# Antibody substitutions against an ABM domain-containing protein

The target is a bacterial ABM domain-containing protein: MILELARIDIKESTNAEFEAALEKAKGVISQAKGFQKISVKKCIEQANRYILLIEWDTLEDHTIGFRESELFKEWRALIGPFFLEPPLVQHYI

The starting antibody Fv, numbered sequentially along each chain, is: VH: QVQLVQSGAEVKKPGASVKVSCKASGYTGTYIWFHWVRQAPGQGLEWMGETGSKSDSETYNEKFKGKATMTRDTSTSTAYMELSSLRSEDTAVYYCTILKRKITVIAYWGQGTLVTVSS VL: DIVMTQTPLSLSVTPGQPASISCRSSQSLVSSDGYYFLEWYLQKPGQSPKLLIYKVSKRYSGVPDRFSGSGSGTGFTLKISRVEAEDVGVYYCFQDLMYPDTFGGGTKLEIK

Backbone model:
Amino acid sequence: MILELARIDIKESTNAEFEAALEKAKGVISQAKGFQKISVKKCIEQANRYILLIEWDTLEDHTIGFRESELFKEWRALIGPFFLEPPLVQHYI
Amino acid sequence: QVQLVQSGAEVKKPGASVKVSCKASGYTGTYIWFHWVRQAPGQGLEWMGETGSKSDSETYNEKFKGKATMTRDTSTSTAYMELSSLRSEDTAVYYCTILKRKITVIAYWGQGTLVTVSS
Amino acid sequence: DIVMTQTPLSLSVTPGQPASISCRSSQSLVSSDGYYFLEWYLQKPGQSPKLLIYKVSKRYSGVPDRFSGSGSGTGFTLKISRVEAEDVGVYYCFQDLMYPDTFGGGTKLEIK
């Protein structure tokens, strides 16, 4: 099991729209091979910051399988318009 | 063998609308990610937006929101882009493109449609 | 928006000589986990653009091996080891990391 941490900063005043889009995006990523679980946390100190905690069977299921799939393009189309900057992505064991 | 064939050149007066079509053939997937790219005379390429996905979303370059409306007909593998309230600065070649599966980047381009806006 | 700046704006090259085209982005196009979001396109005179290079350095099917791409972070280079007459046109870098997707301003390659 590999834990992905993705820090997402969104455009000012778009929280409700982003959260609605993210609920749809959960349905997209859940179809990916090796996906196990997703948790979303909103930063208390910075209203436009979210952390996604995503569990994968293997690192390659995320970094190759998902990243190079049409599911990733759907994911990007749903939530990518809200990004203020590229997500910071790191993996943990 | 993927081919994109666009509708023919258009000449329009200011204030009119135009709808450009783009038909994909030889594509084997169920869902096609269409992008639209503009090239004004003597200028570079400018990404306008994309359509197509299971999620039924359109993503527009903010510059073209309200100017362009991108739609598709999945039964005919055809994308459409309508430009409203045409002005002389909308004169350009408009390209449709689609992603190549497996590499997921823009790889297939239509021949381009020249839209000329003049009095 | 991510600004893509190409240099030079144009170049003239004697056939058989190398050419080098630079593209700089206003922010990194390589994700923190090493994924690349940079492509190169060629638009020959009177034609639609065509994909040359994707993911910084990968040649698209049918692209001659005299074309190579390199770079990381914010700086990227397209090289042609030996320029041929058929290489004439305008070269564009392109990023699809952040919406809106953006092209560089283009670099015109001519034969001297």

All structures and binding changes here are computational predictions, not laboratory measurements.

## Light S32T

Light S32, in CDR-L1, hydrogen-bonds to the backbone of target V89. Compared with the reference (the best design so far, here the starting one), is S32T predicted to bind more strongly or more weakly?

Neither; about equally. Threonine keeps the hydrogen bond, presumably the useful part, and adds contact with target L88 to no clear benefit. Serine stays.

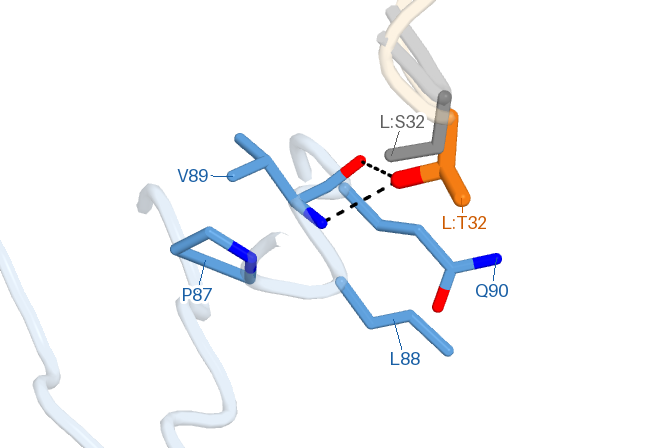
Light S32T, with the old side chain gray, the new one orange and target P87, L88, V89 and Q90 blue. Each close-up shows one of several predicted models, with close polar atoms joined by dashes; the text follows the consensus of the predictions, so the two can differ.

## Heavy T104F/light D33N

Heavy T104, in CDR-H3, grazes target E68, S69 and K73. Light D33 forms a salt bridge with target R67 and lies against V89 and H91. Which better describes this design in the model, a stronger binder or a weaker one?

A far weaker one. No reliable pose emerges. Asparagine cannot form the salt bridge, a plausible cause, but the bulky phenylalanine may contribute.

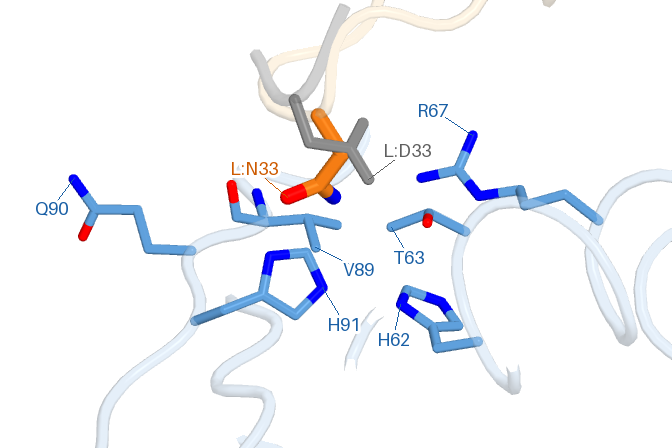
Light D33N laid onto the earlier pose, near target R67, V89 and H91.

## Heavy E50Y/light S31E

Heavy E50, in CDR-H2, makes marginal contact with target R76 and A77, as light S31 does with target R67. Is this design predicted to bind more tightly than the reference?

No, much less tightly. Yet the tyrosine hydrogen-bonds to the backbone of target A77, and the glutamate pairs with target R67, while light D33 loses touch with target H91. These contacts do not explain so large a drop.

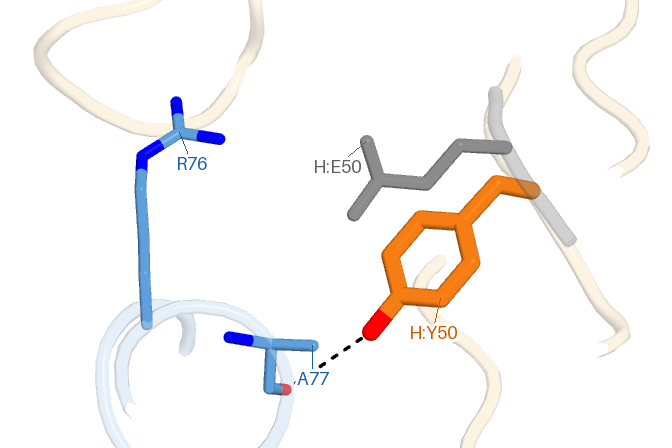
Heavy E50Y beside target R76 and A77.

## Light L97Y

Light L97, in CDR-L3, rests against target P86. Is L97Y expected to bind less well than the reference?

No, it is predicted to bind better, and becomes the reference. Tyrosine meets the same proline, and aromatic faces tend to stack well on proline rings. That may account for the gain, which comes despite heavy R101 losing its salt bridge with target E70.

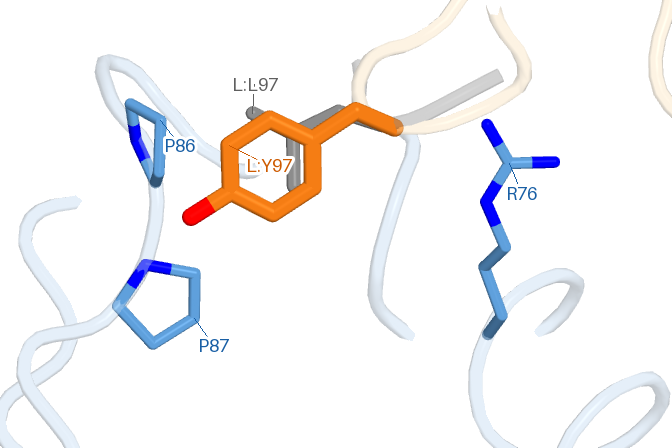
Light L97Y with target R76, P86 and P87.

## Heavy T104L/light M98L

Heavy T104 now touches target S69, and light M98 lies against target F83, E85 and P86. Would this design bind more weakly than the reference, or more strongly?

More strongly, the model predicts, and both substitutions are carried forward. Heavy L104 reaches target E68 as well as S69, light L98 keeps the methionine's partners, and heavy T59 gains contact with target P81. Snugger packing is a likely reason, though neither leucine can be credited alone.

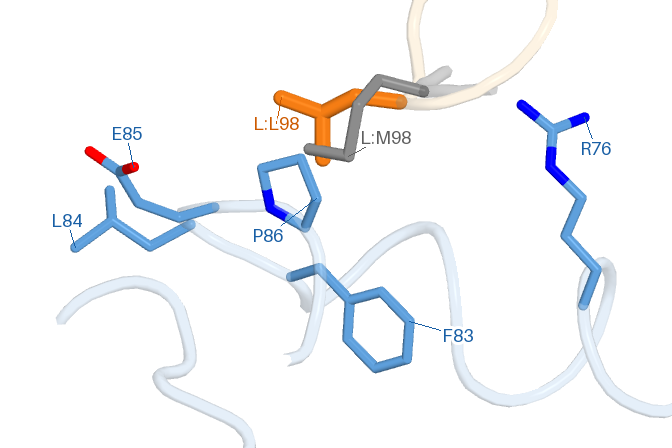
Light M98L among target R76, F83, L84, E85 and P86.

## Light D96N

Light D96 hydrogen-bonds through its backbone to target R76. If the binder carried D96N, would its predicted binding get stronger?

No, it would stay about the same. The bond survives, and light F37 picks up contact with target R67. A backbone bond needs no side-chain charge, which probably explains the tolerance. The reference keeps aspartate.

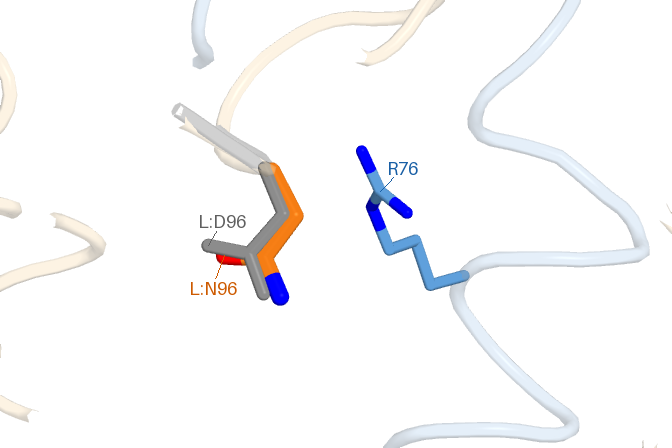
Light D96N next to target R76.

## Heavy Y31T/light Y99R

Heavy Y31, in CDR-H1, only brushes target E70, while light Y99 lies across target R76, G80 and P81. Which word fits this design's predicted binding, stronger or weaker?

Weaker, by a wide margin. The threonine remains peripheral. The arginine keeps only P81 of those partners and brings positive charge close to target K73, while light D101 loses its salt bridge with target R76. Repulsion and lost aromatic packing are the likely causes, though Y99R is not tested alone.

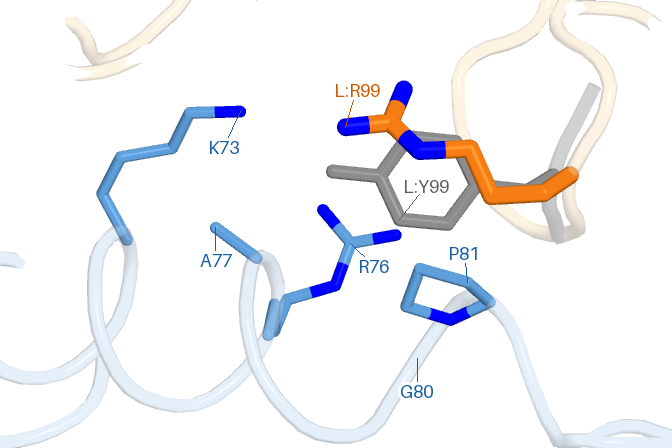
Light Y99R with target K73, R76, A77, G80 and P81.

## Heavy S53W/L104Y

Heavy S53 hydrogen-bonds to target E74, and heavy L104 sits against target E68 and S69. Does the model make this design a stronger binder than the reference, or a weaker one?

A weaker one. Tryptophan finds no stable partner. Tyrosine extends to target E70 and K73, with a backbone hydrogen bond to the latter, but heavy E50 loses a salt bridge with that lysine and heavy R101 loses contact with target E70. The lost polar bonds may outweigh the added surface.

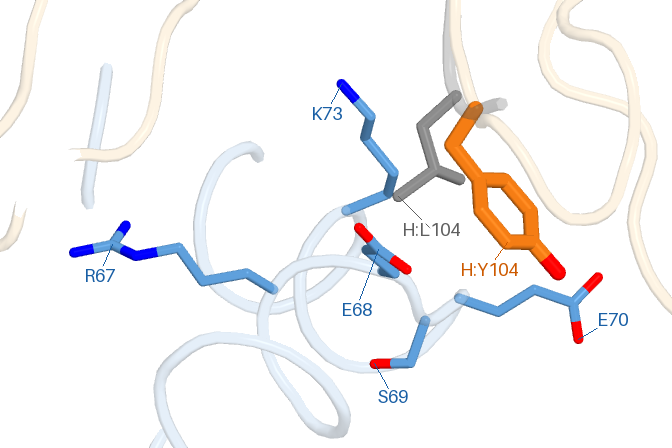
Heavy L104Y alongside target R67, E68, S69, E70 and K73.

## Light D33G

In the reference, light D33 pairs with target R67 and touches T63 and H91. Is D33G predicted to bind more tightly?

No, far less tightly. Glycine just grazes target T63, and the pose shifts. This substitution stands alone, so it suggests that the aspartate anchors CDR-L1, through its charge, its packing or its effect on loop shape.

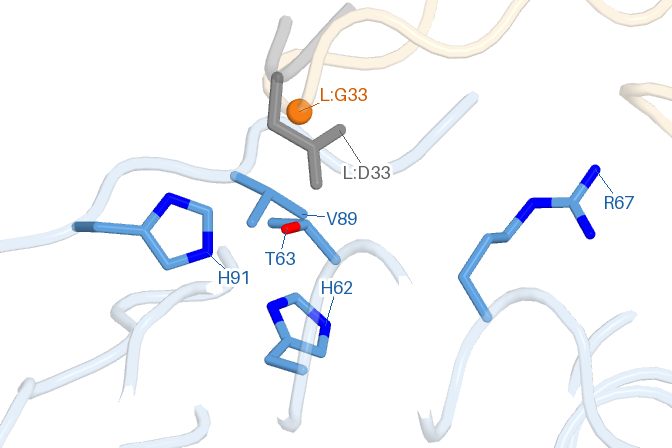
Light D33G near target H62, T63, R67, V89 and H91.

## Light Y35R

Light Y35, also in CDR-L1, leans on target R67 and E68. Is Y35R expected to bind less well than the reference?

Yes, less well. Arginine gains a salt bridge with target E68 and a hydrogen bond to the backbone of target T63, but it sits close to the positive target R67, and light D33 loses contact with target H91. A neutral ring probably suits these oppositely charged neighbors better.

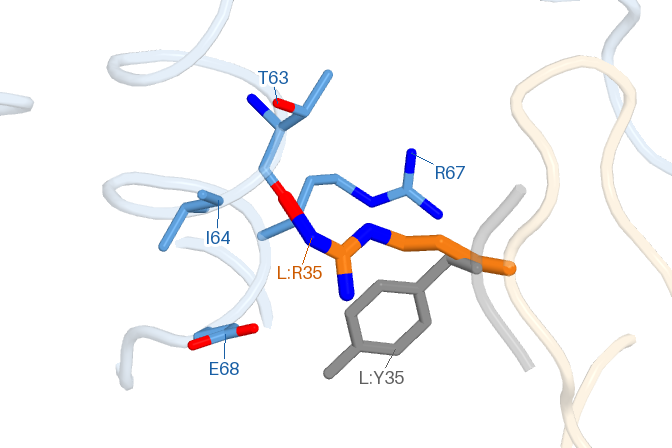
Light Y35R with target T63, I64, R67 and E68.

## Heavy L104W/light D33K

Heavy L104 contacts target E68 and S69, and light D33 holds target R67. Would tryptophan and lysine here weaken binding or strengthen it?

They are predicted to weaken it greatly, and no dependable pose is found. Lysine would put a positive charge where the target offers arginine, which could be enough. The tryptophan's share is unknown.

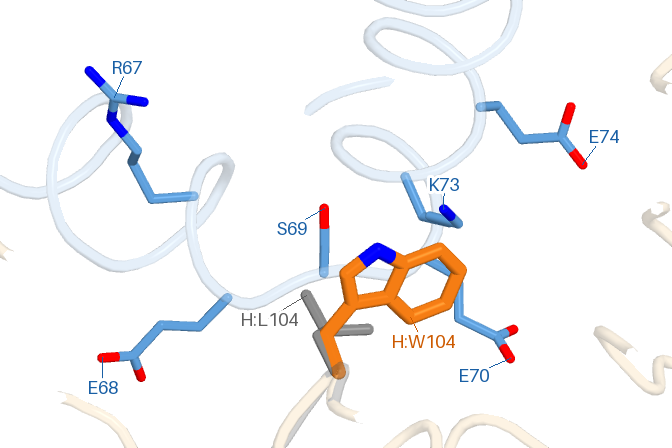
Heavy L104W laid onto the earlier pose, near target E68, S69, E70 and K73.

## Heavy L104F/light D96S

Here the leucine against target E68 and S69 changes along with the aspartate whose backbone bonds to target R76. With both substitutions, would modelled binding get stronger?

No, it would weaken instead. Serine keeps the backbone bond. Phenylalanine spreads onto target E70 and K73 as tyrosine did, and the same contacts of heavy E50 and R101 disappear. The repetition suggests that a ring here disturbs its neighbors, although serine may also cost something.

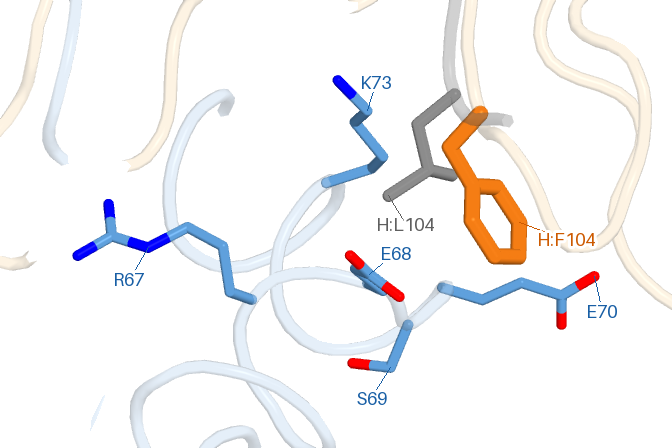
Heavy L104F beside target R67, E68, S69, E70 and K73.

## Heavy L104H/light D33S

Histidine replaces the leucine at target E68 and S69, and serine replaces the acidic partner of target R67. Is predicted binding stronger or weaker?

Much weaker. The antibody adopts a different pose, with the histidine hydrogen-bonded to target R76 and the serine to target E74. As with glycine, losing light D33 may be what releases the original arrangement.

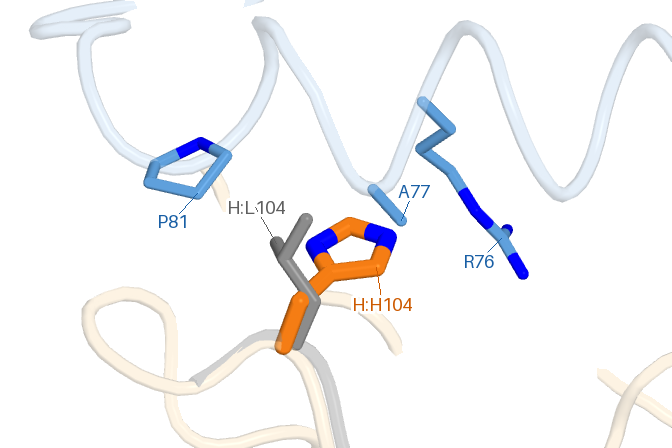
Heavy L104H, with the old binder laid onto the new pose, near target R76, A77 and P81.

## Light D96E/Y97N

Light D96 makes its backbone bond to target R76, and light Y97 covers target P86. Should we expect a stronger binder than the reference, or a weaker one?

A far weaker one, by prediction. Glutamate preserves the backbone bond, but asparagine leaves the proline and scarcely reaches target R76. Lost packing on P86 fits the earlier gain from tyrosine, though the longer glutamate could share the blame.

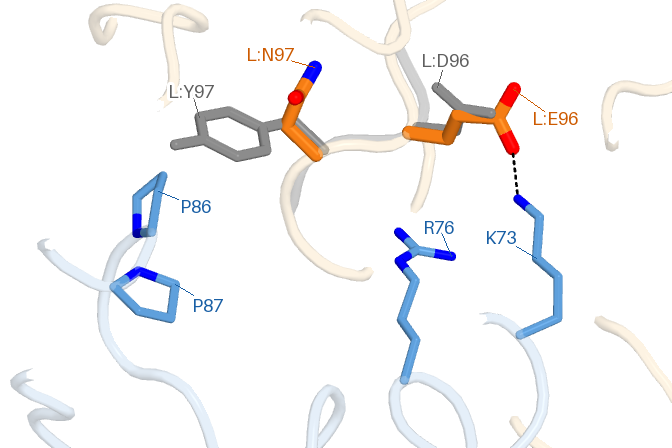
Light Y97N and D96E with target K73, R76, P86 and P87.

## Light D101L

Light D101, in CDR-L3, forms a salt bridge with target R76. Does D101L bind more tightly than the reference in the model?

No, about as tightly. Leucine makes no lasting contact, and light Y99 loses its packing against target R76, but the backbone of light Y97 gains a hydrogen bond to that arginine, perhaps compensating. Aspartate is retained, though its salt bridge appears dispensable.

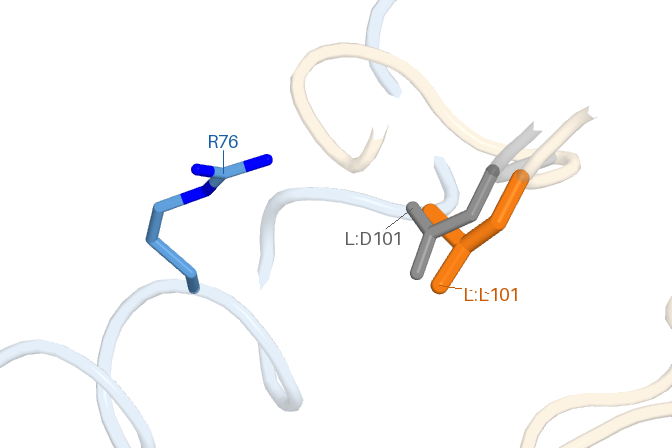
Light D101L beside target R76.

## Heavy S57V/light F37Y

Heavy S57, in CDR-H2, skims target A77, and light F37, in CDR-L1, rests on target F72. Is this design predicted to bind less well than the reference?

No, it is predicted to bind better, and both substitutions are kept. Valine only brushes target A77 and L78, and tyrosine only brushes target R67 and F72. Elsewhere, the backbone of heavy S55 gains a hydrogen bond to target E74, and light Y99 gains one to target K73. The benefit may therefore be indirect, and cannot be assigned to either substitution.

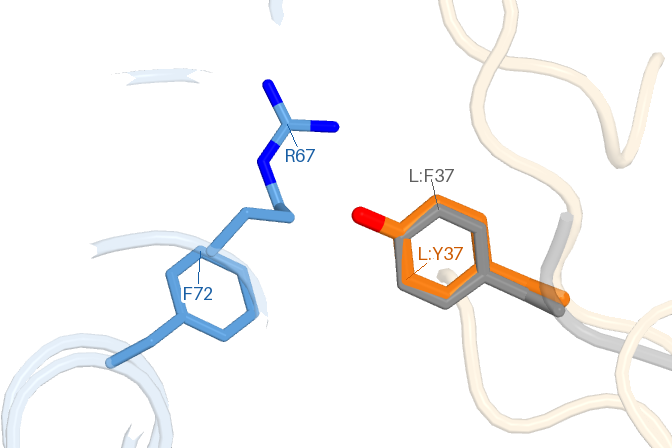
Light F37Y with target R67 and F72.

## What this target wants

The best design carries heavy S57V/T104L and light F37Y/L97Y/M98L. Its interface is confidently modelled, and it is predicted to bind far better than the starting antibody.

Its sequence is: VH: QVQLVQSGAEVKKPGASVKVSCKASGYTGTYIWFHWVRQAPGQGLEWMGETGSKSDVETYNEKFKGKATMTRDTSTSTAYMELSSLRSEDTAVYYCTILKRKILVIAYWGQGTLVTVSS VL: DIVMTQTPLSLSVTPGQPASISCRSSQSLVSSDGYYYLEWYLQKPGQSPKLLIYKVSKRYSGVPDRFSGSGSGTGFTLKISRVEAEDVGVYYCFQDYLYPDTFGGGTKLEIK

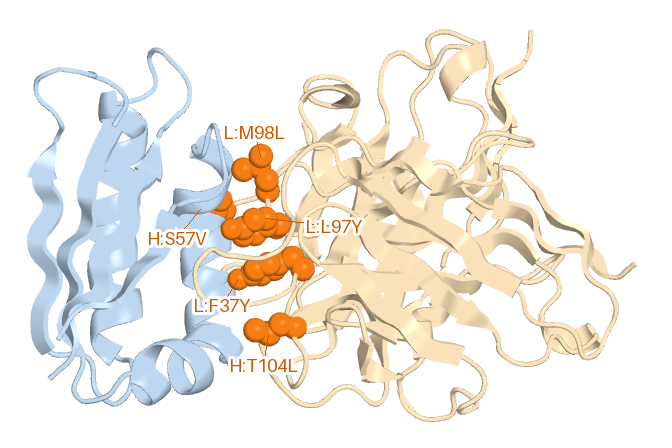
The final complex, with the target pale blue, the binder pale orange and side chains that differ from the start as orange spheres.

The predictions favor aspartate at light 33, facing target R67; every design that replaces it fares far worse. They favor tyrosine at light 35, against target R67 and E68, and a nonpolar surface along CDR-L3: light Y97 on target P86, light L98 by target F83, E85 and P86, and light Y99 across target R76 to P81.

On the heavy chain, the favored design places W33 against the target helix bearing K73, E74 and A77, and small hydroxyl side chains at 53 and 55 beside target E74. Heavy E50 pairs with target K73, and heavy R101 with target E70. Leucine looks preferable to a ring at heavy 104, although that position never changes alone.

Light 32 tolerates threonine, light 96 asparagine and light 101 leucine. The predictions argue against positive charges near target R67 or K73, and against trading established packing or polar bonds for extra contacts.